How does an antibody grip a surface where charged and oily side chains alternate? On this target, a CooT family nickel-binding protein from Chloroflexota, the site mixes glutamates and lysines with leucines, valines and a tyrosine, mostly on strands. A binder has to cover the nonpolar patches while leaving charges and backbone groups with partners or water.

Target sequence: MCIATVYVDEAGRMERVMQDVISVESENYGILLTTILGEEKLLEGKIKDIDFLKHSVIVEKDTSNK

Starting antibody Fv: VH: QVQLVQSGAEVKKPGSSVKVSCKASGGTSSNLLISWVRQAPGQGLEWMGWIPIGDGDTNYAQKFQGRVIITADESSNTAYMELNSLKSEDTAVYYCAKEIEVISLLRGISHFYLINIWGQGTMVTVSS VL: DIVLTQTPLSLPVSLGDQASISCRSSQSLLGSNGNTYLHWYLQKPGQSPKLLIYKVSYRSSGVPDRFSGSGSGTDFTLKISRVEAEDLGVYFCSQNYPGSPITFGAGTKLELK

Computed backbone of the complex, before any changes:
């Protein structure tokens, strides 16, 4: 089982928004994050980067959704 | 996905109380936020209050303050809504609804809660 | 409390018609964080309400693109470009502006002529 930490990149600043994430699903206007304990959050952004070695997902604002 | 299953329909006399249960299942953890909303026959929707299952304070709509008691049992992932001193105008379908946390990036990082999943509803009829 | 006024209360249509539903708020629903806290729910006959559109124009998962929302501040519109039978029911606007209790419009019943 792969557990990830999700960060938001806000103008070069990294903010951790969720940890112990086991599922990332595409939604119309963002991504649905689910933790190992089943907690869900809807993060309005797009995936910028995934680092499998660091178990991290970087999300940024989706400016293409005008 | 979380599913909300409510207790069965009830028929009550004026002046009595009703307690409706709402059990969350389907991959649910603690920290659910449950709202209660009612709908009188042929009428619109009326928010009554909400509770975070696990930890946190309830919040009641002003109209129901003093008559409604919203509680939760974290070990069973169940929320309850008790309405006291029932009147005929309390006849309605009572819904529980789960709110999802939305993390918005429009202006910095912010969040809010949004009702996204509803229980099947519990009909409460108050008649003399 | 924030009052939401929907018009019309009843909207008779033929299948294939365009439908338009208005929701007006007693105060601005634009928050300081840039979010506009206006949402639409559909309650089909005999069913619980379901989230249709959130934040004015964001379609919930599984909602067809014939549904669109627009508006700003206090005035909002839900449009259905071509009404299908499964679109019939009661449409509610709702607001969850921070610090205020959640409120709903009175509903607009979309029904066949």
């Amino acid at each position: 089982m792969c557990i990830a930490t999700v960060y938001v990149d806000e103008a070069g600043r990294m903010e951790r928004v969720m940890q112990d994430v086991i599922s990332v699903e595409s939604e119309n206007y963002g991504i649905l994050l689910t933790t190992i304990l089943g907690e869900e959050k809807l993060l309005e952004g797009k995936i910028k980067d995934i680092d499998f070695l660091k178990h991290s997902v970087i999300v940024e604002k989706d400016t293409s959704n005008k | 996905q979380v599913q909300l299953v409510q207790s069965g329909a009830e028929v009550k006399k004026p002046g009595s109380s009703v307690k409706v249960s709402c059990k969350a299942s389907g991959g649910t953890s603690s920290n659910l936020l449950i709202s209660w909303v009612r709908q009188a026959p042929g009428q619109g929707l009326e928010w009554m209050g909400w509770i975070p299952i696990g930890d946190g304070d309830t919040n009641y709509a002003q109209k129901f303050q003093g008559r409604v008691i919203i509680t939760a049992d974290e070990s069973s992932n169940t929320a309850y809504m008790e309405l006291n001193s029932l009147k005929s105008e309390d006849t309605a379908v009572y819904y529980c609804a789960k709110e999802i946390e939305v993390i918005s990036l429009l202006r910095g990082i912010s969040h809010f809660y949004l009702i996204n999943i509803w229980g099947q509803g519990t009909m409460v009829t108050v008649s003399s | 409390d924030i009052v939401l006024t929907q018009t019309p209360l009843s909207l008779p249509v033929s299948l294939g018609d365009q439908a338009s539903i208005s929701c007006r708020s007693s105060q601005s629903l634009l928050g300081s964080n840039g979010n506009t806290y206006l949402h639409w729910y559909l309650q089909k006959p005999g069913q619980s309400p379901k989230l249709l559109i959130y934040k004015v124009s964001y379609r919930s998962s599984g909602v067809p693109d014939r549904f669109s929302g627009s508006g700003s501040g206090t005035d909002f519109t839900l449009k259905i470009s071509r009404v299908e039978a499964e679109d019939l029911g009661v449409y509610f606007c709702s607001q969850n502006y921070p610090g205020s209790p959640i409120t709903f419009g009175a509903g607009t019943k979309l029904e066949l002529k």

H: and L: mark the antibody's heavy and light chains, and unprefixed residues belong to the target. Numbering is sequential along each chain. Every structure and effect on binding here comes from computational prediction, not measurement.

At the outset, CDR-H3 pairs backbone to backbone with Leu42 and Glu44, while CDR-L2 meets the loop carrying Asn28 and Tyr29.

## Trial 1: H:Glu101 and H:Val102

Two CDR-H3 changes come together: H: glutamate 101 to leucine and H: valine 102 to arginine. The glutamate forms a salt bridge with Lys41 and a backbone hydrogen bond with Leu42, though it lies near the like-charged Glu39. The valine packs against Leu42 and Glu44.

The predicted loss is large, and the starting design remains the running best. No reliable pose emerges, so new contacts cannot be read. Removing a salt bridge and putting a charge beside Leu42 could each be costly.

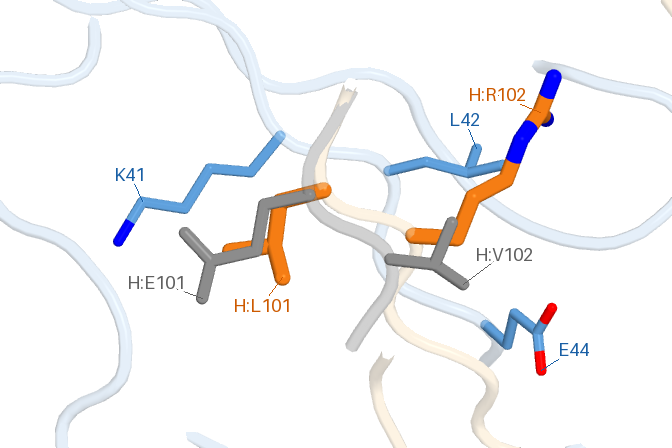
H:Glu101 to leucine and H:Val102 to arginine, overlaid on the earlier pose near Lys41, Leu42 and Glu44, with old side chains gray, new ones orange and target residues blue. Each close-up shows one of several predicted models, with close polar atoms joined by dashes; the text goes by what most predictions agree on, which may be fewer bonds.

## Trial 2: H:Leu105

The change is H: leucine 105 to phenylalanine. This CDR-H3 leucine nestles among Val8, Leu43, Glu44 and Lys61.

The modelled interface deteriorates sharply, and leucine stays. The ring keeps those neighbours, reaches Val59 and Glu60, and adds a backbone hydrogen bond to Lys61. These contacts do not explain the loss, though a rigid ring may fit less comfortably.

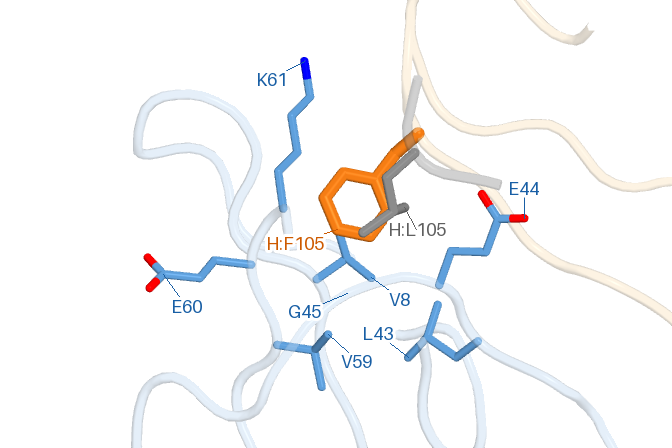
H:Leu105 to phenylalanine among Val8, Leu43, Glu44, Val59, Glu60 and Lys61.

## Trial 3: L:Tyr54

Just before CDR-L2, a framework residue resting against Leu42 is changed: L: tyrosine 54 to methionine.

The variant outperforms in silico and becomes the running best. Methionine touches both Leu42 and Tyr29, probably because its flexible, nonpolar chain adapts to both. Elsewhere, H:Asn31 gains a hydrogen bond to Glu39 and H:Ser104 one to Glu44, while H:Val102 loses packing with Glu44 and H:Leu105 with Leu43.

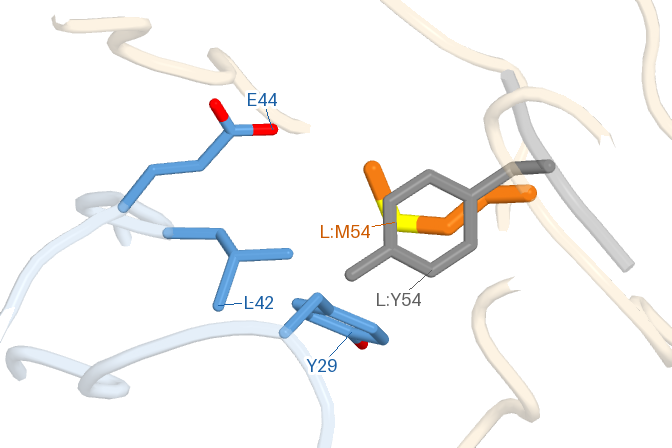
L:Tyr54 to methionine beside Tyr29, Leu42 and Glu44.

## Trial 4: H:Thr28

In CDR-H1, the change is H: threonine 28 to lysine. Threonine leans on Leu37 and shares a backbone hydrogen bond with it.

Predicted affinity is essentially unchanged, so threonine remains. Lysine keeps the backbone bond but loses the packing, which suggests that the packing contributes little.

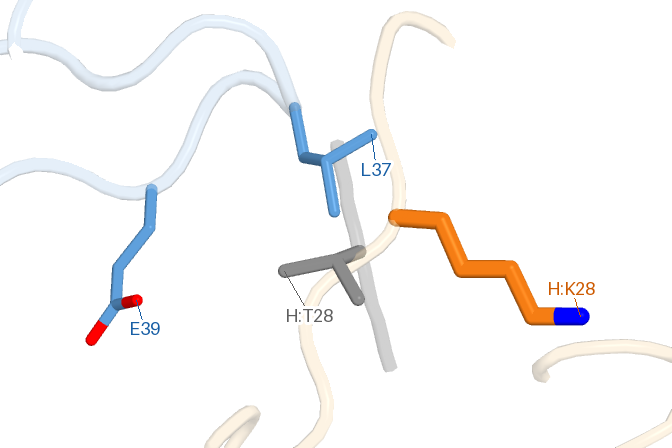
H:Thr28 to lysine near Leu37 and Glu39.

## Trial 5: H:Gly26 and L:Arg59

This trial pairs H: glycine 26 to asparagine with L: arginine 59 to glutamine. The CDR-H1 glycine grazes Leu37 and Gly38, and the CDR-L2 arginine makes a backbone hydrogen bond to Asn28.

The pair performs about as well as the running best in silico and is not kept. Asparagine finds no lasting contact, and glutamine only brushes Asn28. Neither original contact appears essential.

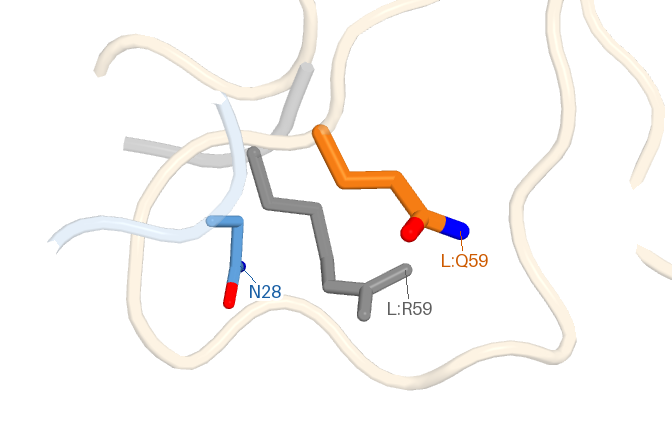
L:Arg59 to glutamine beside Asn28.

## Trial 6: H:Gly108

The CDR-H3 change H: glycine 108 to lysine replaces a residue with a backbone hydrogen bond to Glu10.

It is predicted to diminish binding and is dropped. Despite its opposite charge, lysine hardly meets Glu10. The hydrogen bond disappears, as does H:Asn31's packing with Glu39. The loop may need a backbone shape that glycine adopts more easily.

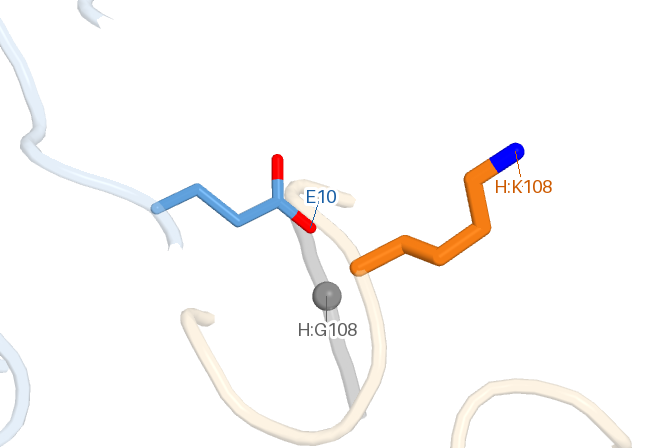
H:Gly108 to lysine near Glu10.

## Trial 7: H:Ile53 and H:Leu106

Here H: isoleucine 53 to leucine accompanies H: leucine 106 to serine. The CDR-H2 isoleucine has no stable target contact, while the CDR-H3 leucine makes a backbone hydrogen bond to Lys61.

The result is a predicted gain, and both changes enter the running best. H:Leu53 stays clear of the target and H:Ser106 keeps the same bond, so the contacts offer no explanation. A small polar residue may suit these charged surroundings, but neither change is tested alone.

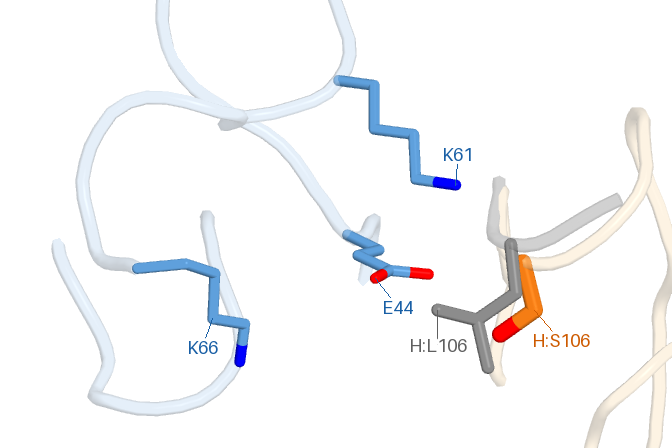
H:Leu106 to serine near Glu44, Lys61 and Lys66.

## Trial 8: L:Met54 and L:Ile102

The changes are L: methionine 54 to tyrosine and L: isoleucine 102 to serine. Methionine bridges Tyr29 and Leu42, whereas the CDR-L3 isoleucine makes no consistent target contact.

Predicted affinity is lower, and neither is retained. Serine is also out of contact, and tyrosine packs only against Leu42. H:Val102 and L:Lys55 lose their hold on Tyr29 too. Poorer coverage of that ring is a plausible cause, although the serine may contribute.

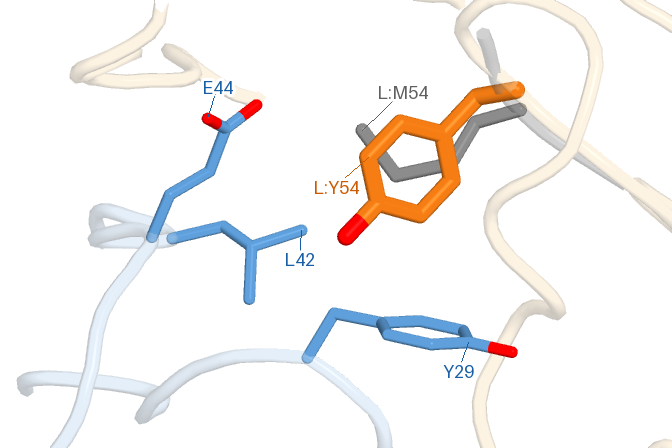
L:Met54 to tyrosine beside Tyr29, Leu42 and Glu44.

## Trial 9: L:Lys55

The change is L: lysine 55 to phenylalanine, in CDR-L2. The lysine initially formed a salt bridge with Glu44, but in the running best it lies against Tyr29 and hydrogen-bonds to it.

The modelled interface neither improves nor deteriorates appreciably, so lysine stays. Phenylalanine keeps only the packing. H:Ser106 gains hydrogen bonds to Glu44 and H:Leu105 regains Leu43, while H:Gly108 loses its bond to Glu10. These shifts may cancel.

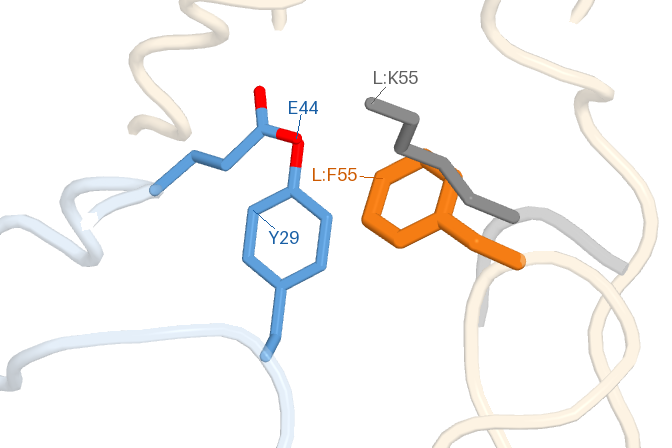
L:Lys55 to phenylalanine near Tyr29 and Glu44.

## Trial 10: H:Ser104 and L:Arg59

This trial combines H: serine 104 to leucine with L: arginine 59 to tyrosine. The CDR-H3 serine hydrogen-bonds to Glu44, and the arginine has its backbone bond to Asn28.

The variant underperforms badly in silico and is discarded. Tyrosine preserves the Asn28 bond, but leucine scarcely reaches Glu44. H:Val102 moves from Tyr29 to Leu42, and H:Ser106 loses its bond to Lys61. The likelier culprit is replacing a carboxylate's hydroxyl partner with hydrocarbon, though the pairing leaves this unproven.

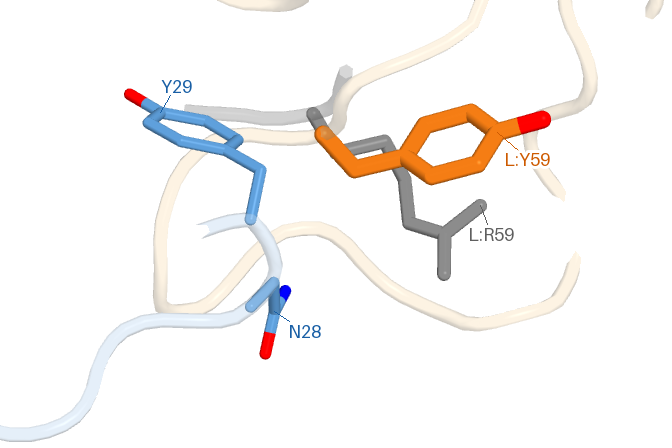
L:Arg59 to tyrosine beside Asn28 and Tyr29.

## Trial 11: H:Ser106

The change H: serine 106 to tyrosine replaces the residue bonded through the backbone to Lys61.

A predicted loss follows, and serine stays. Tyrosine loses the bond and only skims Glu44 and Lys61. Since leucine could make that bond, the trouble may be the ring's particular bulk and rigidity.

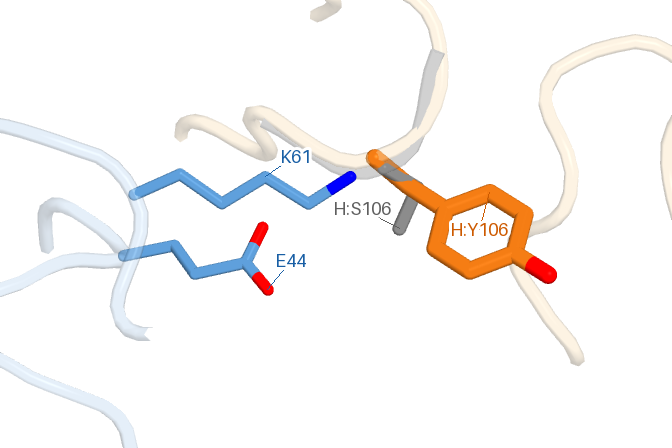
H:Ser106 to tyrosine near Glu44 and Lys61.

## Trial 12: H:Thr28

The change is H: threonine 28 to valine. In the current pose, threonine makes only glancing contact with Leu37 and Gly38.

There is no appreciable predicted effect, and the running best stands. Valine just brushes Leu37. Together with the lysine result, this suggests a tolerant position at the rim.

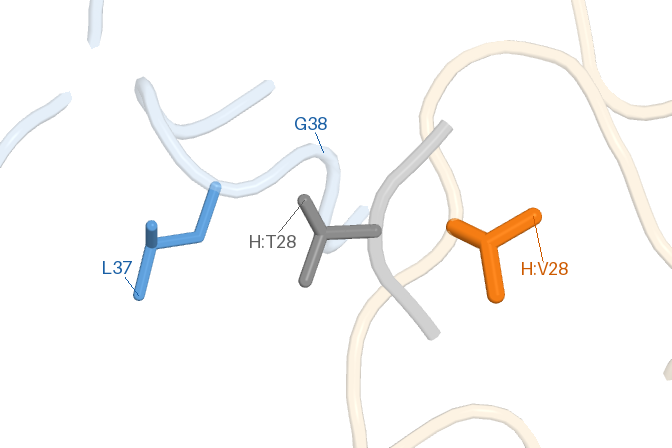
H:Thr28 to valine near Leu37 and Gly38.

## Trial 13: L:Tyr58

In CDR-L2, L: tyrosine 58 to lysine replaces a ring that packs against Tyr29.

The modelled interface deteriorates, so tyrosine is retained. Lysine still touches Tyr29, and L:Ser61 gains a hydrogen bond to Glu27, but H:Val102 and L:Lys55 lose their Tyr29 contacts. The aromatic ring probably helps organize this cluster.

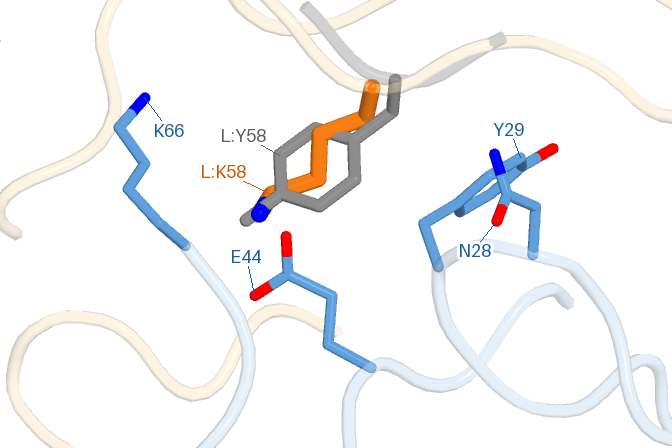
L:Tyr58 to lysine near Asn28, Tyr29, Glu44 and Lys66.

## Trial 14: H:Val102 and L:Met54

Here H: valine 102 to isoleucine joins L: methionine 54 to tyrosine. Both old residues contact Tyr29, and methionine also covers Leu42.

The combination is predicted to diminish binding and is set aside. Isoleucine shifts to Leu42, while tyrosine makes little contact with either target residue. H:Ile109 gains Val17, but H:Ile100 loses Glu40 and Lys41, and L:Lys55 its bond to Tyr29. The result fits a preference for L:Met54, without showing what isoleucine does alone.

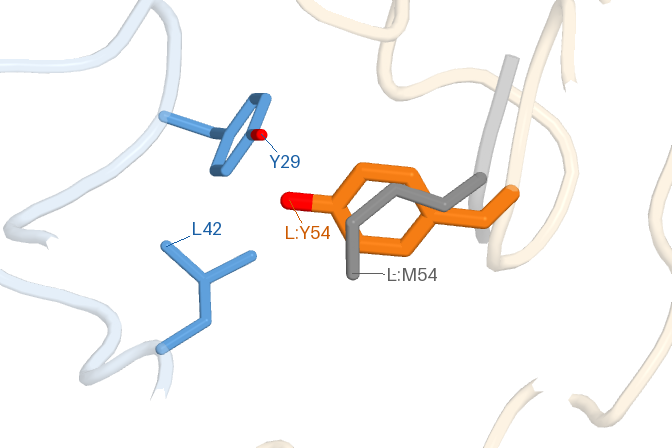
L:Met54 to tyrosine beside Tyr29 and Leu42.

## Trial 15: H:Leu33 and H:Arg107

The changes are H: leucine 33 to alanine in CDR-H1 and H: arginine 107 to serine in CDR-H3. The leucine has no persistent target contact, and the arginine grazes Glu10.

Predicted affinity holds roughly level, and neither is adopted. Neither new residue engages the target. Backbone bonds appear from H:Leu105 to Lys61 and from H:Ser106 to Glu44, perhaps offsetting the lost salt bridge between H:Lys98 and Glu40.

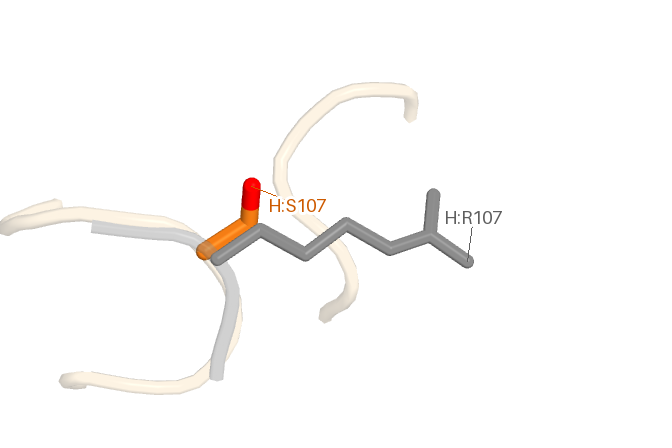
H:Arg107 to serine, with no target residue close enough to draw.

## Trial 16: L:Lys55 and L:Ser60

CDR-L2 receives L: lysine 55 to methionine and L: serine 60 to arginine. The lysine packs against and hydrogen-bonds to Tyr29, while the serine only brushes Asn28.

The pair is predicted to boost binding, and both join the running best. Methionine makes little contact with Tyr29, but arginine forms a salt bridge with Glu27. L:Tyr58 gains packing with Asn28, and backbone bonds form from L:Ser61 to Glu27 and from H:Ser106 to Glu44. The H:Lys98 salt bridge and the backbone bonds of H:Ser106 to Lys61 and H:Gly108 to Glu10 are lost. The new charge pair is a plausible source of the gain, though its share is not isolated.

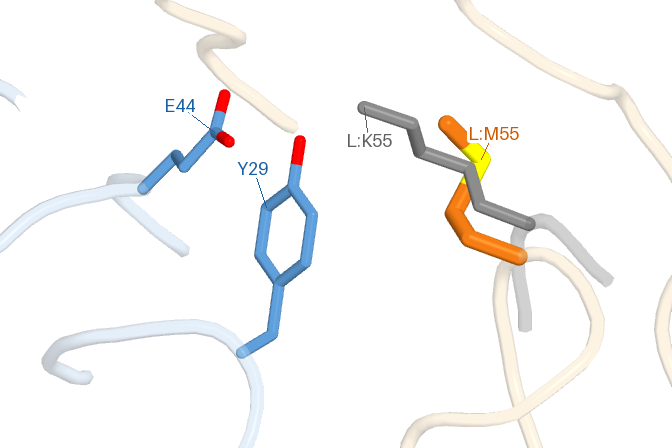
L:Lys55 to methionine near Tyr29 and Glu44.

## What the target wants

The overall best design carries H:Leu53, H:Ser106, L:Met54, L:Met55 and L:Arg60. Its interface is modelled with confidence, and its predicted affinity is far higher than at the start.

Final sequence: VH: QVQLVQSGAEVKKPGSSVKVSCKASGGTSSNLLISWVRQAPGQGLEWMGWIPLGDGDTNYAQKFQGRVIITADESSNTAYMELNSLKSEDTAVYYCAKEIEVISLSRGISHFYLINIWGQGTMVTVSS VL: DIVLTQTPLSLPVSLGDQASISCRSSQSLLGSNGNTYLHWYLQKPGQSPKLLIMMVSYRRSGVPDRFSGSGSGTDFTLKISRVEAEDLGVYFCSQNYPGSPITFGAGTKLELK

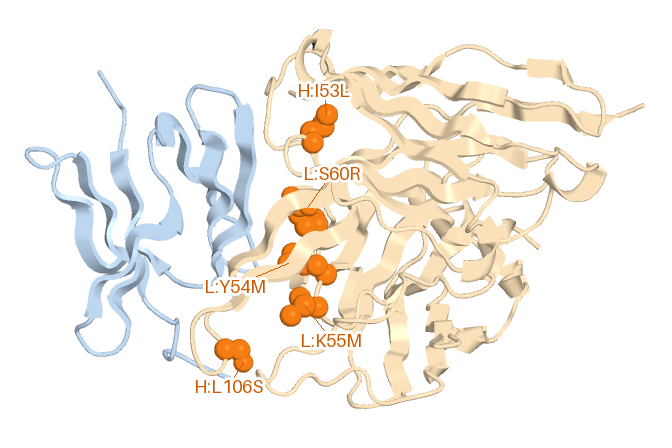
The final complex, with the target pale blue, the binder pale orange and side chains that differ from the start as orange spheres.

The predictions favor a CDR-H3 that pairs with the target strand through H:Glu101 and H:Ile103, with the glutamate facing Lys41. They favor a hydroxyl at H:104 for Glu44, leucine at H:105 against Val8, a compact residue at H:106 and glycine at H:108. H:Ile100 and H:Ile109 supply flanking nonpolar packing.

Around Tyr29, the favored arrangement combines H:Val102, flexible L:Met54 and aromatic L:Tyr58, with a positive charge at L:60 reaching Glu27. Support for H:101, H:102, H:104 and L:60 comes from paired changes and is less certain. H:28 and L:55 appear tolerant.

The predictions argue against aromatic rings at H:105 and H:106, against loosening the Tyr29 cluster, and against adding lysine merely because a glutamate is nearby.